The target was a bacterial hydrolase of the HAD-IIA family. Its binding site spanned several helices and adjoining loops, where exposed hydrophobic side chains lay among charged and polar ones.

Target sequence: MAMYEQIKAVLFDLDGTVYYGNQMIENADKVVQRFRELGKRVYCMTNNSTKSRQQICTKLEGMGLLFQKEQIYTSGYAAALYAREKGYKSVYVFGTEALKEEFAELGICASEAAEVVVVGYDMEFNYQKLTDALQAALQAKTIIACNKEKHYPGEGAKRMPGCGAMVGALEGSLGRKADYVIGKPNPLLLDVICTQQKLKREEILVVGDTYESDIQMAQEYGCQSIYISESEEKEPGDTKRVSHIKEILEWL

Starting design, an 89-residue minibinder with three helices: DNEEEIDRLYQELKVLRKILAALYKAYQELRRNLPNSKDPAEDKAKIRIVRSLIREVERQIDRASEKIAELEDDDEDDDDDLRRIFRRR

Here is the predicted structure of the unmutated complex.
Amino acid sequence: MAMYEQIKAVLFDLDGTVYYGNQMIENADKVVQRFRELGKRVYCMTNNSTKSRQQICTKLEGMGLLFQKEQIYTSGYAAALYAREKGYKSVYVFGTEALKEEFAELGICASEAAEVVVVGYDMEFNYQKLTDALQAALQAKTIIACNKEKHYPGEGAKRMPGCGAMVGALEGSLGRKADYVIGKPNPLLLDVICTQQKLKREEILVVGDTYESDIQMAQEYGCQSIYISESEEKEPGDTKRVSHIKEILEWL
Amino acid sequence: DNEEEIDRLYQELKVLRKILAALYKAYQELRRNLPNSKDPAEDKAKIRIVRSLIREVERQIDRASEKIAELEDDDEDDDDDLRRIFRRR
């Protein structure tokens, strides 16, 4: 087992890597367990902005995958950390109640009028919510997007609209773009994980199914990566490609 | 001295990680078997116990890791480091 000897932590993407919607991908649990048996710390690193870290833990546990809250890194949580470190005391949240709770946990209250608007994914997105968010954004100095993913894989290989749809709707109404995007391919999540978990970038293995937001980001940051893709694309540099997450078991 | 204590902490981590891996395996087996359990209340109680043990072992791993980092020349808490990262925008 010489492969990945310097790796101390494995960071898994969720949608398209561990599960589609509510359906765990075959043997994702066994892959996670094998890295744990090898002594690697295992984390989730996701652009999700709809669920609290606890809700993600609950969803994963329903699939038989146990994670602690501190092992989950989301774009929503990173957005809340970002707002706290910038000194914002309140934000307008265009997103779910769970996203508002992530901010509240860090002492940042949700407000109908704030200098900062945070945009997250919301499956209950509608015209009224967009109208309300527009009023807040017209008065705000700063617009922060949790992520701008266009779409992501759901159950049955269906592509679901991503947070970029909500962001785009607001940007289109407002006539200007978000000032900062928290989530992947921005490496901010990697910076947060490395800082909080006291990890060096060369000690990290990123596992994901999206080339730009997982693999290219990891390469530019200085992490190792495993690319999950059924397409036989060129393997960039030292990145390993597998057609299915279960194939990782053959190397470990 | 620091190097001797760091070696002891790495040995402790090695044992804790093996225990943790075994606990996660036990958890997965209990969850996998739960739908067909002859005594679901007892098996759910076992799951709760294993989950609690996992959290305790992970806390011990975190403490040992933090102590190693302190002994190897770490000097800042996480909040200060995050401020530097976010200020660089």

Every structure here was computed, and every outcome is a prediction from a modeled interface rather than a measurement.

The binder's first two helices met the target around E61 and L66, while its third lay against a patch including target Y82, L188 and T195. Each candidate was compared with the parent sequence, the best design up to that point. Substitutions always refer to the binder.

The Y24W candidate probably bound far less strongly than the parent sequence. Binder Y24, in the first helix, had packed against target R36 and L66. With tryptophan there, no reliable binding arrangement emerged, suggesting that the larger ring did not fit.

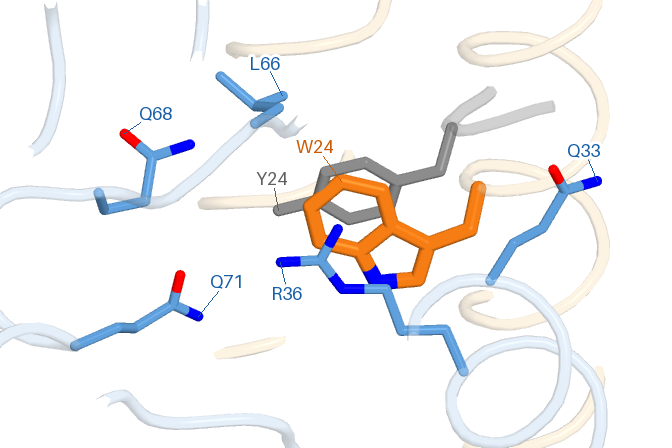
Y24W beside target R36 and L66, with the old side chain in gray, the new one in orange and target residues in blue. Here and below, any dashes link polar atoms that lie close in one sampled model; the text counts only contacts that most of the models share.

Next came Y27M with D78N, and predicted affinity worsened sharply. Binder Y27, also in the first helix, had hydrogen-bonded to target E61 and rested on E61 and L66. Binder D78, in a loop, had formed a salt bridge with target K198. The pair removed an aromatic ring and a charge, and the complex could not be modeled convincingly, so neither could be blamed alone.

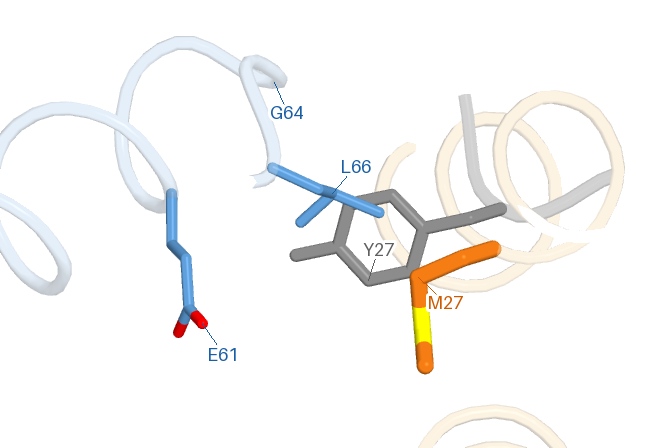
Y27M near target E61, G64 and L66.

The binder with Y24F and R51Y was predicted to underperform the parent sequence by a wide margin. Binder R51, in the second helix, had paired with target E61 and, like binder Y24, touched target L66. The model found no dependable placement, and the loss of the hydroxyl, the charge or both could have been responsible.

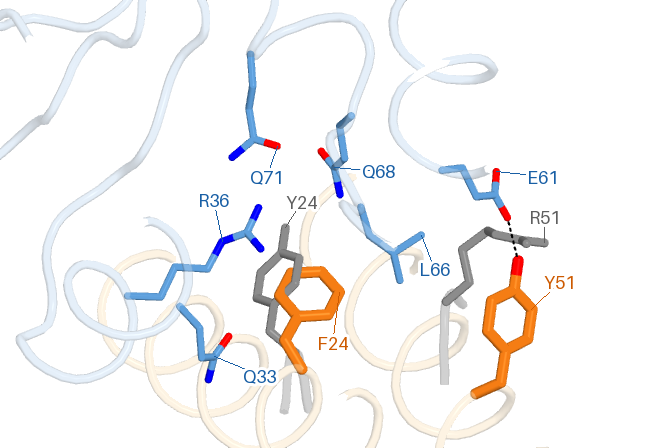
Y24F and R51Y near target R36, E61 and L66.

For S65V, the computed verdict was a large gain. The serine, in the second helix, had made no lasting contact, whereas valine packed against target K198. Lysine has a long hydrocarbon stem beneath its charge, which plausibly suited a small nonpolar partner. Binder E58 also gained a salt bridge to target R41, although first-helix contacts with target G39 and Q33 were lost. S65V entered the parent sequence.

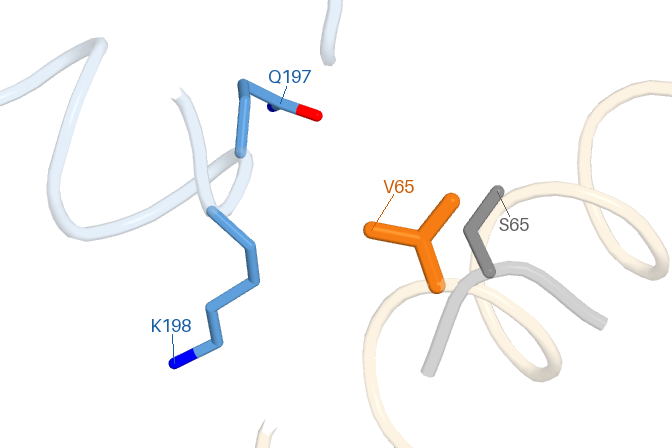
S65V beside target Q197 and K198.

With Y27F, expected affinity was lowered. Phenylalanine packed on target E61 and L66 but lacked the hydroxyl that had hydrogen-bonded to E61, and binder E58 lost its salt bridge. The ring apparently added too little packing to compensate, despite new contacts elsewhere with target Q33 and T195.

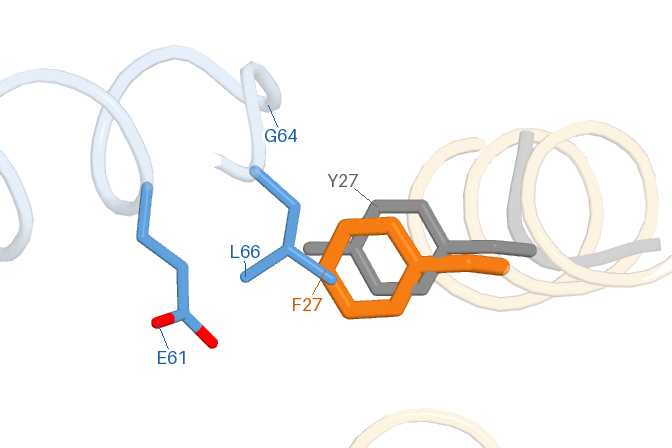
Y27F near target E61, G64 and L66.

Owing to Y27I, the modeled complex weakened greatly. Tyrosine's contacts with target E61 and L66 gave way to an uncertain placement of the binder. Isoleucine is hydrophobic but short and branched, so it may have lacked the reach and flat face of an aromatic ring.

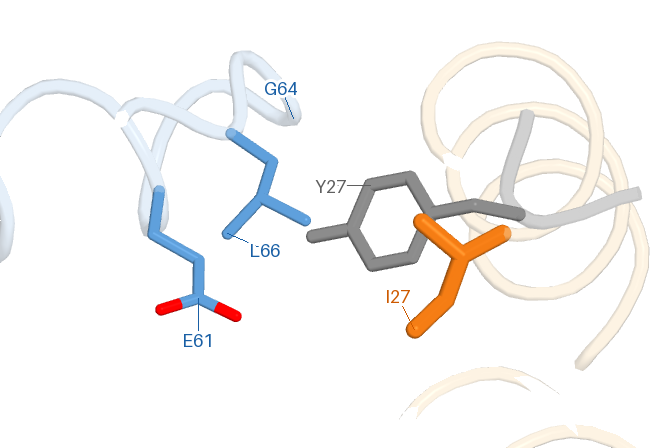
Y27I, laid onto the earlier design's pose, near target E61, G64 and L66.

The candidate combining A21S and K25N probably bound much less strongly. Both first-helix positions had only grazed the target around Q33 and E37. Serine still made little contact, while asparagine hydrogen-bonded to target Q33. Farther away, binder V65 lost target K198 and binder E58 lost target R41, hinting that the binder had shifted.

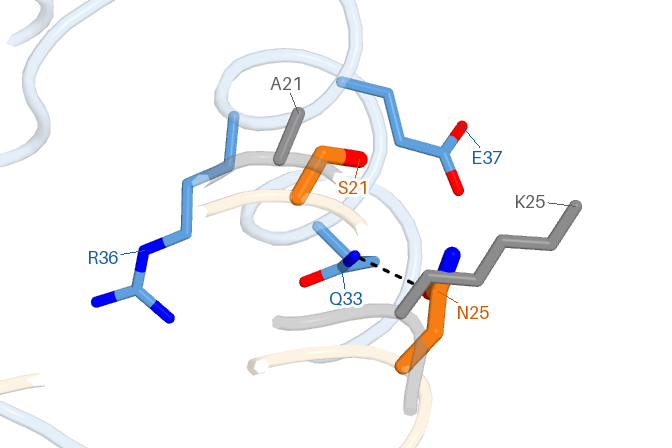
A21S and K25N near target Q33, R36 and E37.

After R88N, predicted affinity was maintained. Neither side chain at this third-helix position held a steady contact, and the loss of packing between binder F86 and target V192 had little apparent cost. The substitution was not kept.

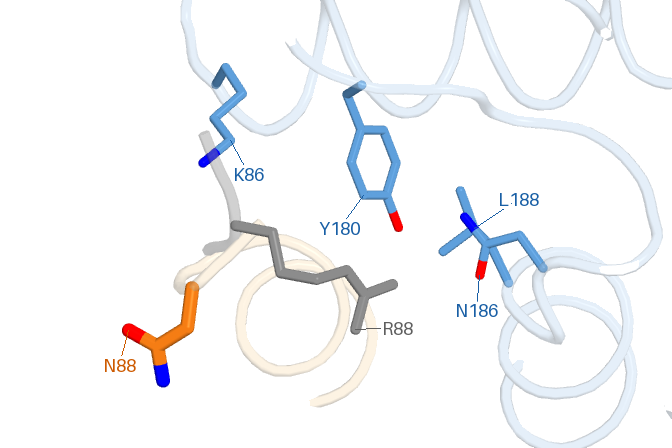
R88N near target Y180, N186 and L188.

The binder with Y27S and A69F fell far short of the parent sequence in predicted binding. Serine removed the ring that had met target E61 and L66, while phenylalanine added bulk where a second-helix alanine had touched target K198. No credible pose resulted, and the two effects could not be separated.

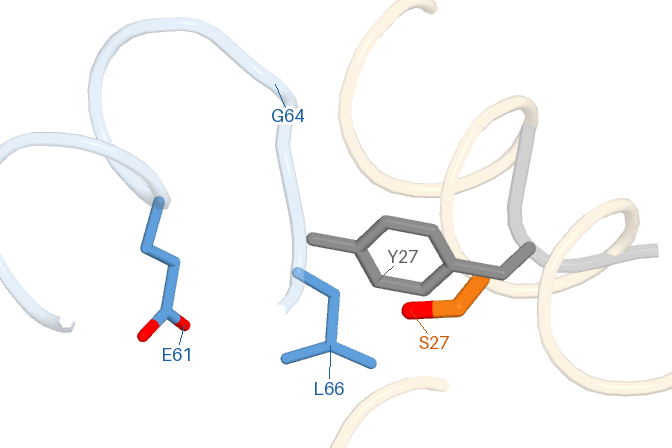
Y27S near target E61, G64 and L66.

For K25N alone, the computed verdict was neutral. Where lysine had only brushed target Q33 and E37, asparagine hydrogen-bonded to the former and packed on the latter. It was not adopted, but its neutrality suggested that the earlier pair had suffered from A21S or from the combination.

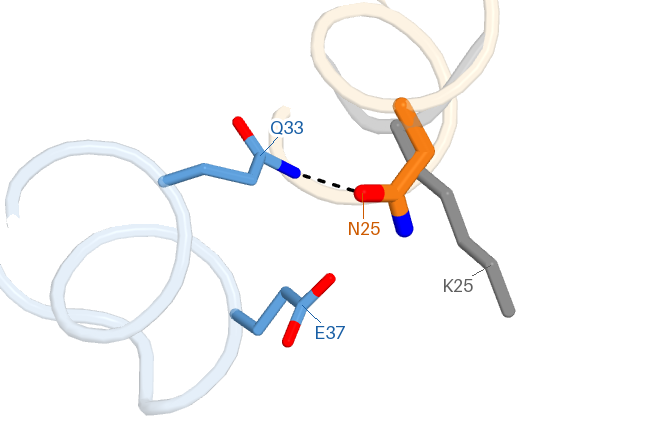
K25N beside target Q33 and E37.

With Y27W, expected affinity was raised. Tryptophan gave up the hydrogen bond to target E61 but spread across target E61, G64, L65 and L66. Phenylalanine had lost the same bond without covering as much, so the broader ring likely made the difference. Binder R17 and A21 also regained their contacts with target G39 and Q33, while binder I54 left target L66. Y27W joined S65V in the parent sequence.

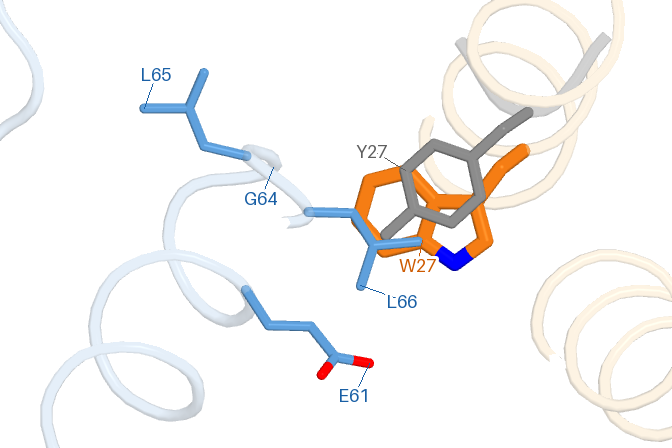
Y27W against target E61, G64, L65 and L66.

E66D left the modeled complex about as strong as before. The glutamate, in the binder's second helix, had scarcely reached target K198, whereas aspartate formed a salt bridge with it. Exposed charge pairs compete with water, which may explain the lack of benefit. The parent sequence stayed unchanged.

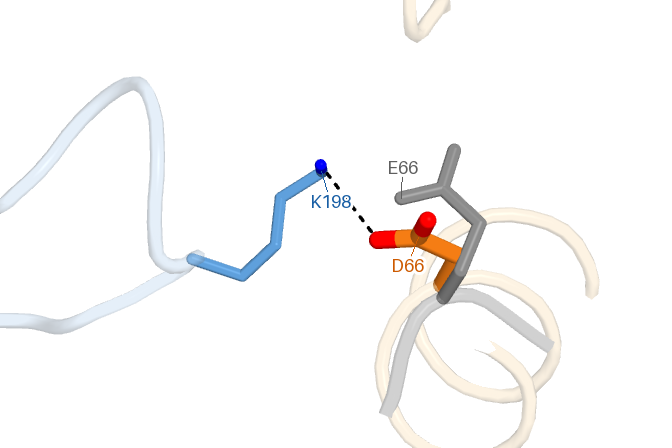
E66D beside target K198.

The R89Y candidate probably bound about as strongly as the parent sequence. The binder's terminal arginine had packed on target Y180 and formed a salt bridge with target D191. Tyrosine instead lay against target N186, P187 and L188 and hydrogen-bonded to D191, while binder F86 lost a backbone hydrogen bond to target K86. The trade appeared even, and the candidate was set aside.

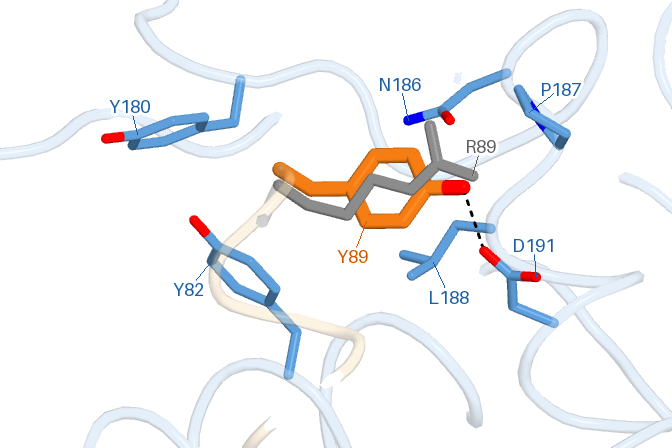
R89Y near target Y180, N186, P187, L188 and D191.

When R17L accompanied R89Y, predicted affinity improved. Leucine, in the first helix, packed on target G39 as arginine had. Tyrosine again replaced the salt bridge to target D191 with a hydrogen bond, now packing on target Y180 and D191 as well as N186, P187 and L188. The third helix gained contacts with target E85 and T195, while the second lost some with target R41 and E70. Since R89Y alone had been neutral, the gain probably required R17L, whether by itself or through the pairing. Leucine may have suited the exposed backbone at glycine, but it was never tried alone. Both substitutions entered the parent sequence.

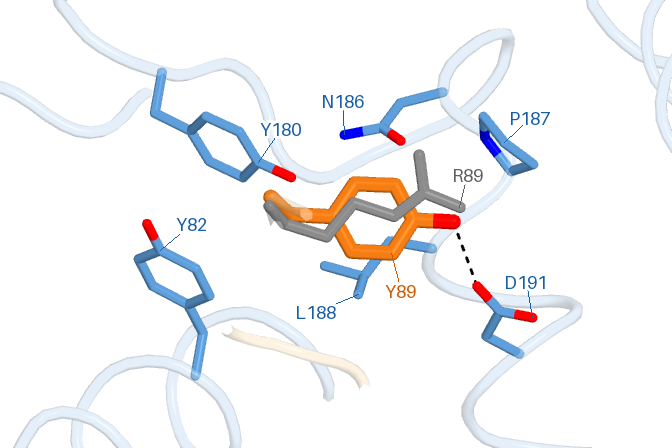
R89Y, from the candidate also carrying R17L, near target Y180, N186, P187, L188 and D191.

The binder with D78T was predicted to match the parent sequence. By then the loop aspartate had no steady partner, and threonine hydrogen-bonded to target K198. Binder Y89 added a backbone hydrogen bond to target Y180, but contacts with target Q68 and T195 disappeared, perhaps canceling the gains. D78T was not retained.

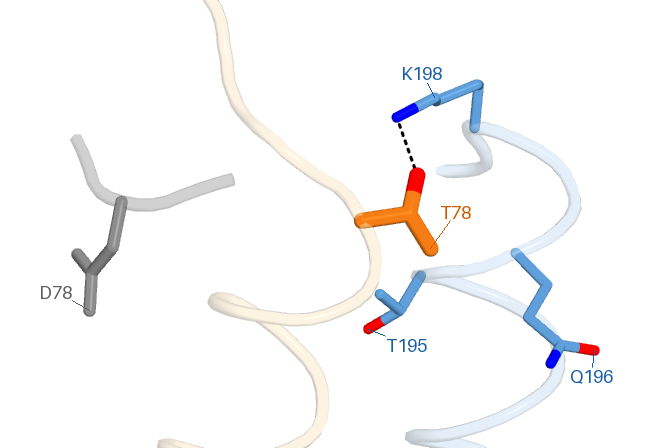
D78T near target T195, Q196 and K198, with the old binder laid onto the new pose.

For R55Q, the computed verdict was neutral. The second-helix arginine had hydrogen-bonded to target Q68, which the shorter glutamine hardly reached, and binder R51 lost its packing on target L66. These contacts seemed to contribute little, and the parent sequence was kept.

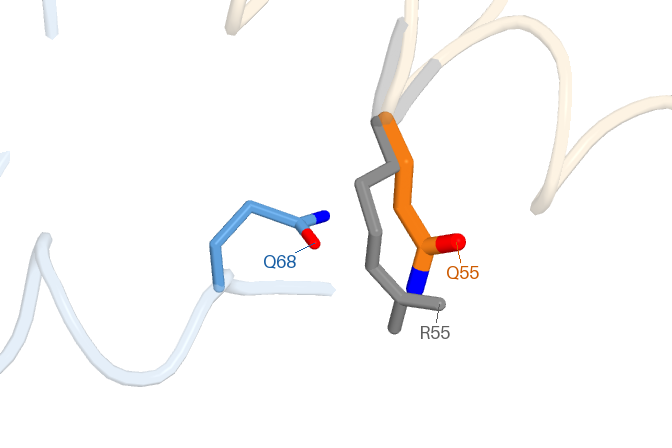
R55Q beside target Q68.

The best design overall carried S65V, Y27W, R17L and R89Y. It had a confidently modeled interface and was predicted to bind far better than the starting design.

Final sequence: DNEEEIDRLYQELKVLLKILAALYKAWQELRRNLPNSKDPAEDKAKIRIVRSLIREVERQIDRAVEKIAELEDDDEDDDDDLRRIFRRY

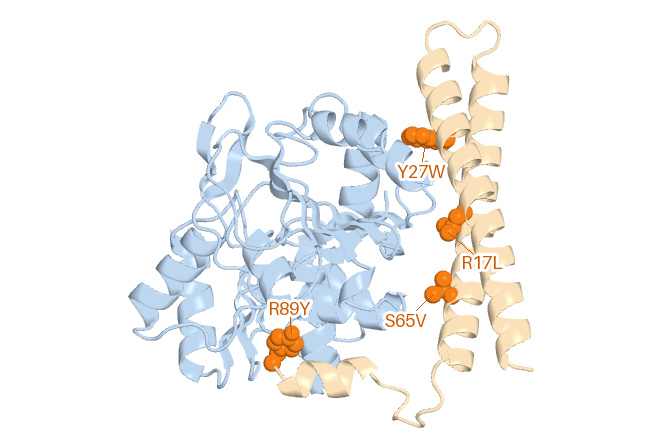
The final complex, with the target in pale blue, the binder in pale orange and side chains that differ from the start as orange spheres.

For this target, the predictions favored a broad aromatic ring at binder position 27, covering target E61 and the G64 to L66 loop, and a small hydrophobic side chain at position 65, against target R41 and K198. They also favored leucine at 17 together with tyrosine at 89. Binder A21, Y24 and R51 were best left alone, although only Y24 was changed in isolation. Binder L82, I85 and F86 supplied nonpolar packing around target L188, V192 and T195, but were never varied.

The predictions argued against tryptophan at 24 and against replacing tyrosine at 27 with a smaller side chain. New hydrogen bonds or salt bridges from positions 25, 66 and 78 brought no computed benefit, whereas every favored candidate extended the packing of a nonpolar or aromatic side chain against the target.